The starting design was an antibody Fv modelled against a 3'-5' exonuclease domain-containing protein from Fusarium, whose sequence here may be a single domain of the protein.

Target: MISSLTVLKDFIDSIPADATLYLDLEGKSLGRNGTLTIVTILVHPIKVTRLIDVQTLGSAAFTTPGTNGKTIKAILEDPQISKCL

Starting design: VH: EVQLLESGGGLVQPGGSLRLTCATSGFTANFYSLSWVRQAPGKGLEWVSSYLNLMESKYYADSVKGRFTISRDNSKSTLSLHMNSLRAEDSALYFCAKGARVRGLKFAIDSWGQGTLVTVSS VL: DIQMTQSPSTLSASVGDRVTITCRASQSISSYLAWYQQKPGKAPKLLIYTASNLESGVPSRFSGSGSGTEFTLTISSLQPDDFATYYCQHYNRPPYTFGQGTKVEIK

Predicted starting complex, target first:
């Protein structure tokens, strides 16, 4: 589980440029009135899975940049990155 | 339950500025959208801007990009729209709206405020 | 950008009639479409979300269908309270555009 910004930055930097990402948004009663607590990311084809602790990190889970300025927010919003939500 | 109360509308000259505020309450979810939607007198609904909570994503209609800025202050439970370089075509009733998460990053507006009127006139 | 086109622009019908309003997207929006009702001087009200899900408290005479680019709102038996303007909106990706509206007038 990624619960620190240092580990989060290292994970972001480790994602290959040609990876396909499988993302899942998890939380308590997550629907119209639920609370998002975890983002799960599977990095394909290397089959690395990481859980990002949104409950601890809050918005910083999405907005913290890696070394090259990339964020989880930018990954989620970039149509050029192959992903499944 | 969910309450959205807009304020800050008024009469302003072209080129002027206004700040709209929406007081938000009655929901405890952390993953939602907030939007500004406007309606000119006798016309249809026009999406203006949205803010995604947590991700802090900000989106704008092309007609307002560079002139309008959306912001959210969670500590004060307010949504703001800073409007600069106002034009006559910006005259409208401005609604604050809350979107509930449906799936992924898809949010459907399920709650609306009553609106605040902006009139841009010489 | 995805444009939403509603038809008809205006519709006249009698109480009890079956009414159908169409909304077309210029590109696929999957099923990420909502329908709103707006009465004069009031804020819009959500009727249908995700193309076919009836919002809580909305009368069962309202229904929605469609996916991809073509969507319909149906009122199975028009009531006096249904005099209003109806809008579709997609939320597939920004910008989250609305249709131009359909005004339903009761004869």

Binder residues are marked HC (heavy chain) or LC (light chain) and numbered sequentially along each chain, not by an antibody scheme. All structures and outcomes here were computed, not measured, and may not reflect real binding.

The heavy chain made nearly all the contacts. CDR-H1 lay against target L25 and the stretch from N33 to L36. CDR-H2 covered a helical surface including target S59, F62, K73, L76 and E77. CDR-H3 reached target L30 and L76, while HC D110 and LC E55 formed salt bridges with target R32. This was the first working design.

## Design 1: HC F31V and E56H

HC F31V shrank a CDR-H1 ring that packed against target L25 and L36. HC E56H replaced a CDR-H2 glutamate that hydrogen-bonded to target S59, rested against T63 and bonded to K73 through its backbone.

The variant was predicted to lose much of its affinity. It had no reliable pose, so there were no new contacts to read. Valine may have been too short to reach the target leucines, though either edit could have been responsible.

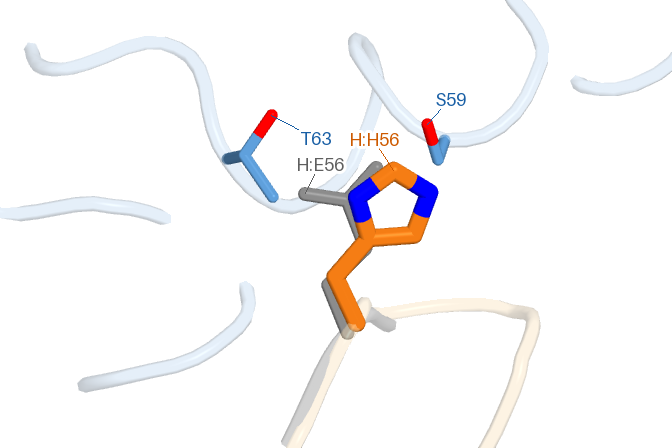
HC E56H beside target S59 and T63, with the old side chain gray, the new one orange and target residues blue, as in all close-ups. In every panel, a dashed line is a polar contact in that particular model; the text goes by what most predictions agree on, which may be fewer bonds.

## Design 2: HC L54G and R101S

HC L54G removed a CDR-H2 side chain nestled among target L36, G58 and F62, at a position whose backbone bonded to S59. HC R101S shortened a CDR-H3 arginine that lay against target L30.

When it came to this pair, modelled binding got far worse, and the antibody could not be placed with confidence. Both edits took away packing surface, and glycine may also have loosened CDR-H2.

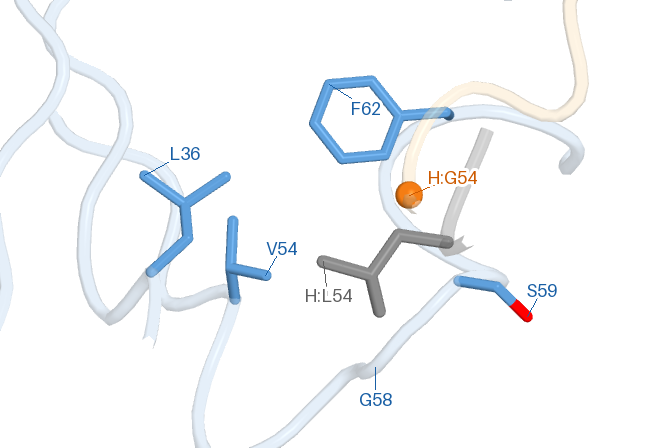
HC L54G with target L36, V54, G58, S59 and F62.

## Design 3: HC Y59V, A100E and G104L

HC Y59V removed a CDR-H2 hydrogen bond donor to target E77. In CDR-H3, HC A100E changed an alanine resting on target R32, and HC G104L added a side chain where glycine only grazed target L25.

Checked in silico, this looked like a downgrade. HC L104 packed against target L25, L76 and L85, but HC V59 had no lasting contact, and HC E100 touched target R32 without forming a salt bridge. Losing the tyrosine's bond may have outweighed the added hydrophobic contact.

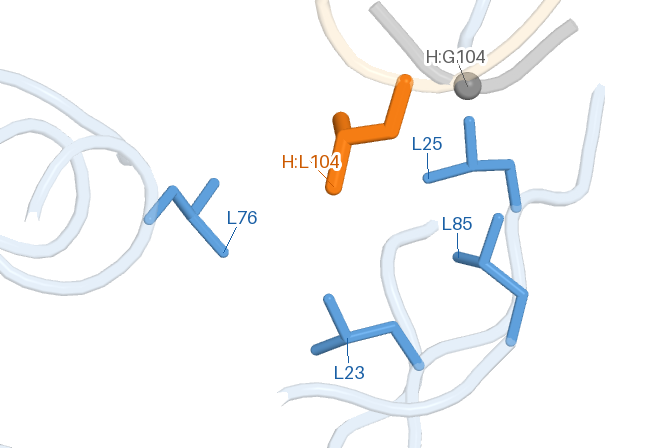
HC G104L with target L23, L25, L76 and L85.

## Design 4: HC E56T, R101F and L105H

HC E56T shortened the glutamate bonded to target S59, and HC R101F put a ring where arginine met target L30. HC L105H replaced a CDR-H3 leucine that leaned on target L76.

Predicted affinity was badly compromised, and no dependable pose emerged. Polar histidine may have been a poor partner for target L76, but its effect could not be separated from the others.

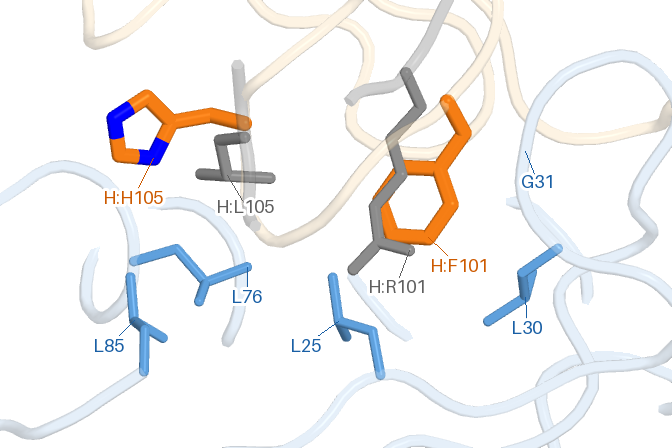
HC R101F and L105H with target L25, L30, G31, L76 and L85.

## Design 5: HC E56P, Y59L and A100S

HC E56P replaced the glutamate lying on target S59 and T63, and HC Y59L the tyrosine bonded to target E77. HC A100S added a hydroxyl next to target R32.

Per the model, these edits probably lowered affinity. HC P56 kept the backbone bond to target K73 but lost S59 and T63, and neighbouring HC M55 slipped off target L76. HC S100 still touched target R32, while HC L59 made no consistent contact. As in design 3, the loss of the tyrosine's bond was a plausible contributor.

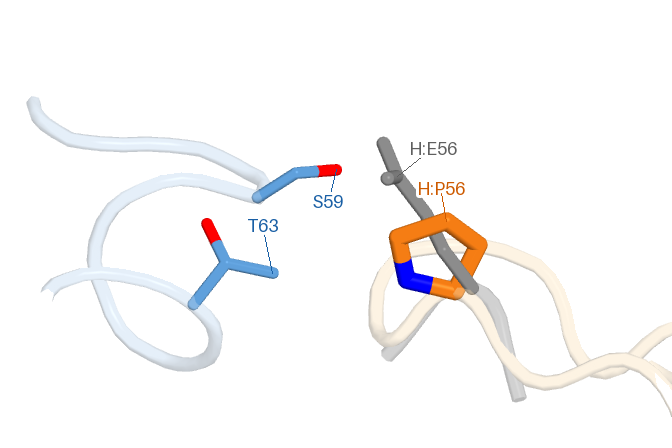
HC E56P with target S59 and T63.

## Design 6: HC F31Y and L54D

HC F31Y added a hydroxyl to the ring against target L25 and L36. HC L54D put a carboxylate in place of the leucine among target L36, G58 and F62.

With these edits, the complex was expected to form far less readily, and its pose was uncertain. Burying a charge among nonpolar residues is costly, which made aspartate the stronger suspect, although the hydroxyl also faced hydrophobic neighbours.

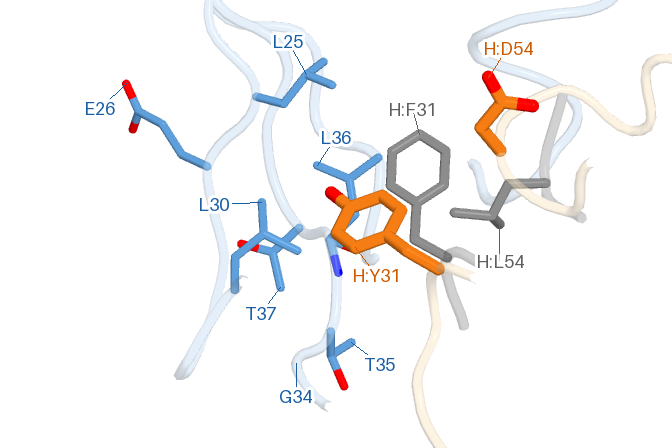
HC F31Y and L54D, laid onto the earlier design's pose, with target L25, E26, L30, G34, T35, L36 and T37.

## Design 7: HC L54G and S57D

HC L54G again stripped away the leucine beside target L36 and F62. HC S57D replaced a CDR-H2 serine that hydrogen-bonded to target E77.

This variant was predicted to lose a great deal of affinity, with no trustworthy pose. Aspartate would be expected to repel target E77. Every design lacking HC L54 had now fared very poorly, suggesting that the leucine was an anchor, though it was never edited alone.

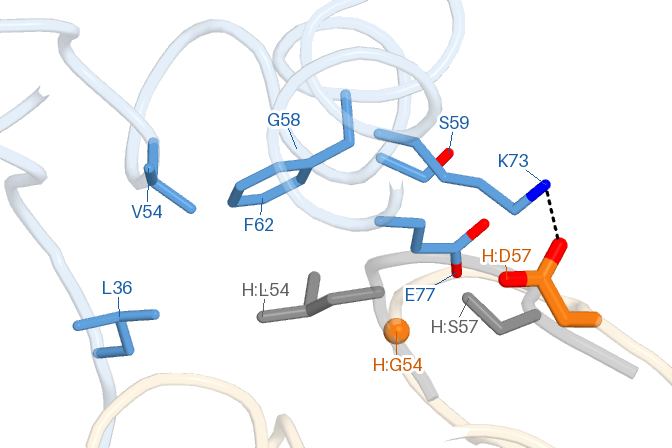
HC L54G and S57D with target L36, V54, G58, S59, F62, K73 and E77.

## Design 8: HC A29G and S33L

Both edits fell in CDR-H1. HC A29G removed a methyl group resting on target N33, and HC S33L enlarged a serine with no regular target contact.

Here, computed binding got better. HC G29 only brushed target N33, G34 and T35, and HC L33 still made no steady contact. Their neighbours gained instead: HC T28 bonded to the backbone of target N33, HC N30 paired backbone to backbone with target G34, and HC F31 reached target L30. Glycine's flexibility or leucine's bulk may have helped the loop settle. Both edits entered the working design.

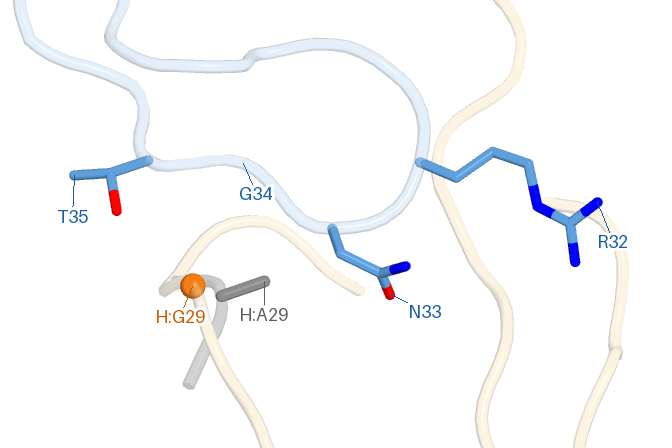
HC A29G with target R32, N33, G34 and T35.

## Design 9: HC E56L and R101W

HC E56L replaced the glutamate that bonded to target S59 and touched T63. HC R101W replaced the arginine, which now both packed on target L30 and bonded to its backbone.

In silico, the pair looked like an upgrade. HC W101 spread across target L25, E26, G27, L30, G34, T35 and L36, and formed a backbone hydrogen bond with G31. HC L56 rested on target S59, with a backbone bond to K73.

The broad indole probably filled a hollow that arginine had only edged, though the leucine may have contributed. Phenylalanine at HC 101 had fared very poorly in design 4, with different accompanying edits, so a ring was no guarantee. Both edits were carried forward.

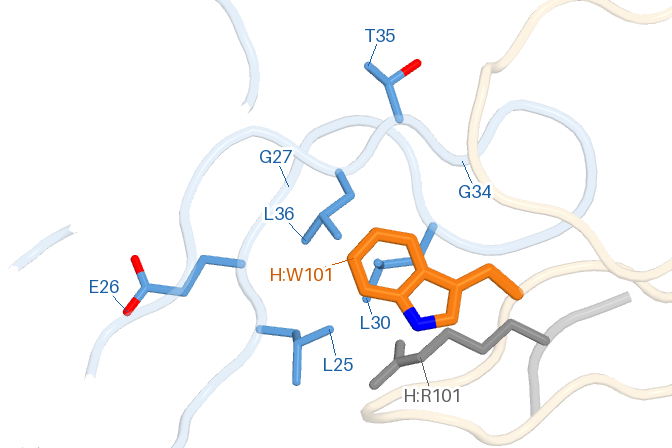
HC R101W with target L25, E26, G27, L30, G34, T35 and L36.

## Design 10: HC G99A and G104K

HC G99A changed a CDR-H3 glycine with no persistent target contact, and HC G104K the glycine that skimmed target L25.

Predicted affinity was essentially unaltered. HC K104 packed on target L85 and bonded to its backbone, HC L105 gained target L25, and HC A99 still made no steady contact. The cost of ordering a flexible lysine may have offset the new contacts. Neither edit was kept.

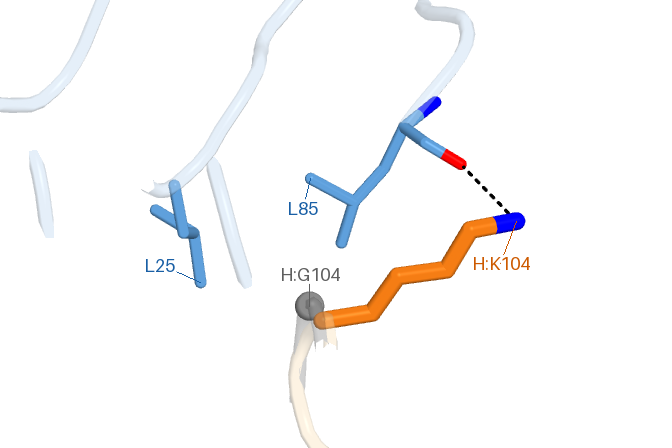
HC G104K with target L25 and L85.

## Design 11: HC T28K, F31W and V102R

HC T28K replaced a CDR-H1 threonine hydrogen-bonded to target N33. HC F31W enlarged the ring on target L25 and L36, where the backbone bonded to G34. HC V102R changed a CDR-H3 valine that barely met target L30.

According to the model, these edits probably boosted affinity. HC W31 retained the earlier contacts and added target T35, while HC W101 gained target S29. HC K28 packed on target N33 without the hydrogen bond, and HC R102 only grazed target L30 and G31. Fuller packing by the larger ring was a plausible cause, but was not isolated. All three edits joined the working design.

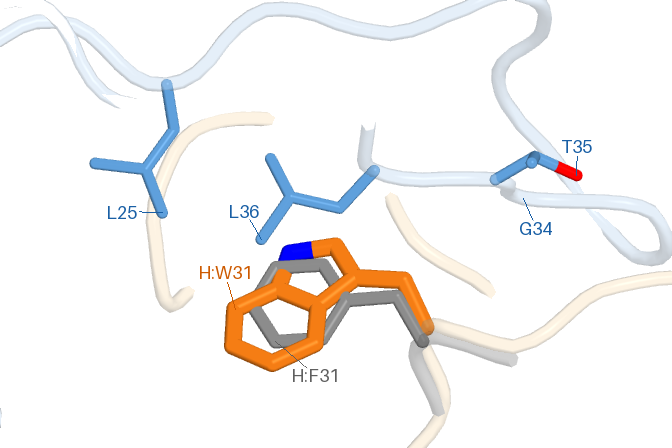
HC F31W with target L25, G34, T35 and L36.

## Design 12: HC G29N and L56Y

HC G29N added a side chain where glycine passed close to target N33, G34 and T35. HC L56Y put a ring in place of the leucine on target S59.

The complex was predicted to form much less readily, and no convincing pose was found. Asparagine may have crowded the target loop, or tyrosine may have fitted poorly against the helix. The working design stood.

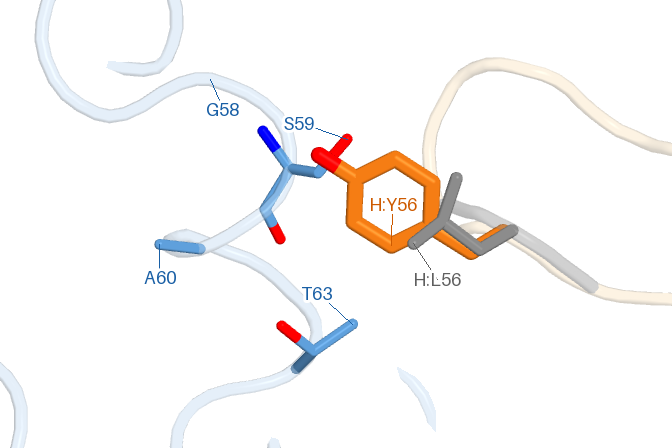
HC L56Y, laid onto the earlier design's pose, with target G58, S59, A60 and T63.

## Design 13: HC M55Y and W101R

HC M55Y replaced a CDR-H2 methionine lodged among target F62, K73, L76 and E77. HC W101R restored arginine where tryptophan covered target L25, L30, L36 and their neighbours.

The variant was expected to lose much of its affinity, and it had no reliable placement. Arginine probably gave up the broad packing, but earlier designs had held a pose with it. That cast suspicion on the rigid tyrosine, in a space that flexible methionine had fitted.

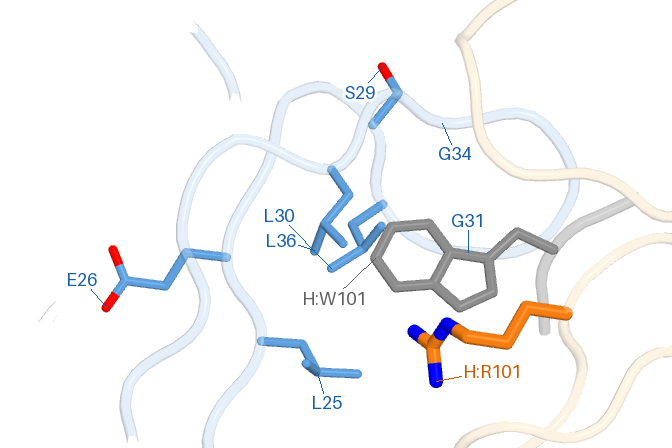
HC W101R with target L25, E26, S29, L30, G31, G34 and L36.

## Design 14: HC K28S, K58I and G104K

HC K28S shortened the lysine lying on target N33. HC K58I changed a CDR-H2 residue without a stable target contact, and HC G104K again replaced the glycine near target L25.

For this combination, modelled binding got worse. HC S28 bonded to the backbone of target N33, HC K104 packed on target L85, and HC I58 made no steady contact. HC W31 traded target T35 for L30, and HC W101 lost target L25. These shifts may have mattered, but the contacts did not clearly explain the result. The edits were dropped.

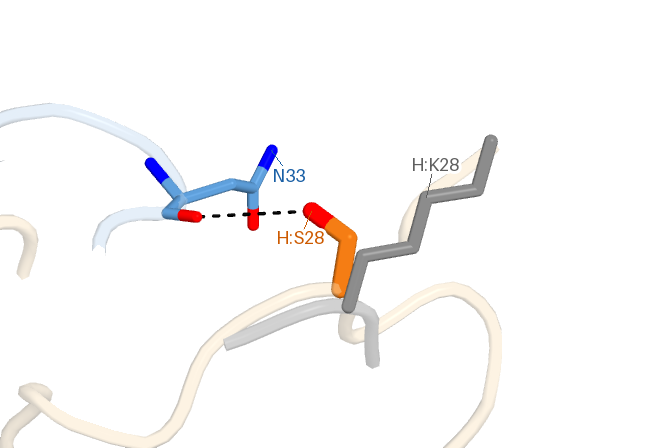
HC K28S with target N33.

## Design 15: HC N30A and Y59F

HC N30A trimmed a CDR-H1 asparagine that packed on target T35 and bonded to the backbones of G34 and L36. HC Y59F removed the hydroxyl from the tyrosine that bonded to and rested on target E77.

Computationally, this looked like a severe downgrade, with no secure pose. Both edits removed hydrogen-bonding groups, possibly weakening CDR-H1 and CDR-H2 at once. Neither was kept.

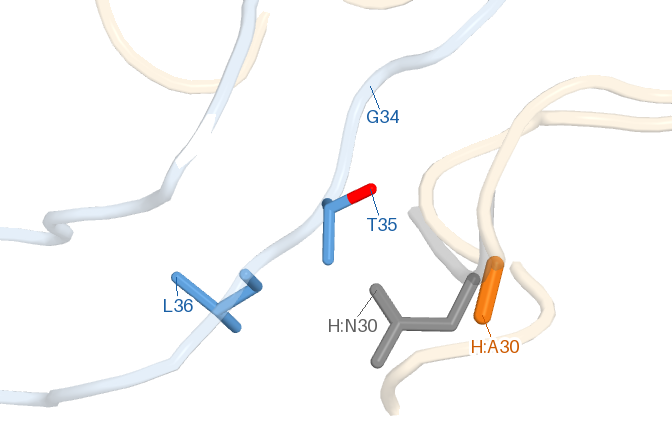
HC N30A, laid onto the earlier design's pose, with target G34, T35 and L36.

## What the predictions favored

The best overall was design 11, carrying HC T28K, A29G, F31W, S33L, E56L, R101W and V102R. It had a confidently modelled interface and was predicted to bind far better than the starting design.

Final design: VH: EVQLLESGGGLVQPGGSLRLTCATSGFKGNWYLLSWVRQAPGKGLEWVSSYLNLMLSKYYADSVKGRFTISRDNSKSTLSLHMNSLRAEDSALYFCAKGAWRRGLKFAIDSWGQGTLVTVSS VL: DIQMTQSPSTLSASVGDRVTITCRASQSISSYLAWYQQKPGKAPKLLIYTASNLESGVPSRFSGSGSGTEFTLTISSLQPDDFATYYCQHYNRPPYTFGQGTKVEIK

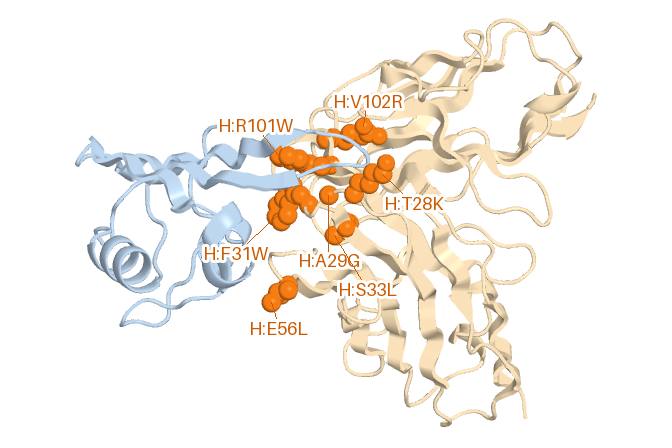
The final complex, with the target pale blue, the binder pale orange and side chains that differ from the start as orange spheres.

Because edits always came in groups, the preferences at individual positions remained inferences. Around target L25, L30 and L36, the predictions favored broad aromatic packing by tryptophans at HC 31 and 101. Beside these, glycine at HC 29 and asparagine at HC 30 suited the target backbone from G34 to L36.

On the helical surface, they favored nonpolar, non-aromatic side chains: HC L54 against target F62, HC M55 between F62 and L76, HC L56 on S59 and HC L105 on L76. Target E77 was served by hydroxyl donors at HC S57 and Y59, and target R32 by the carboxylates of HC D110 and LC E55.

The predictions argued against removing or charging the HC 54 side chain, placing rings at HC 55 or 56, putting an acid beside target E77, and giving up the hydrogen bonds of HC N30 and Y59. Reaching toward target L85 from HC 104 added contacts, but no design that did so showed a predicted gain.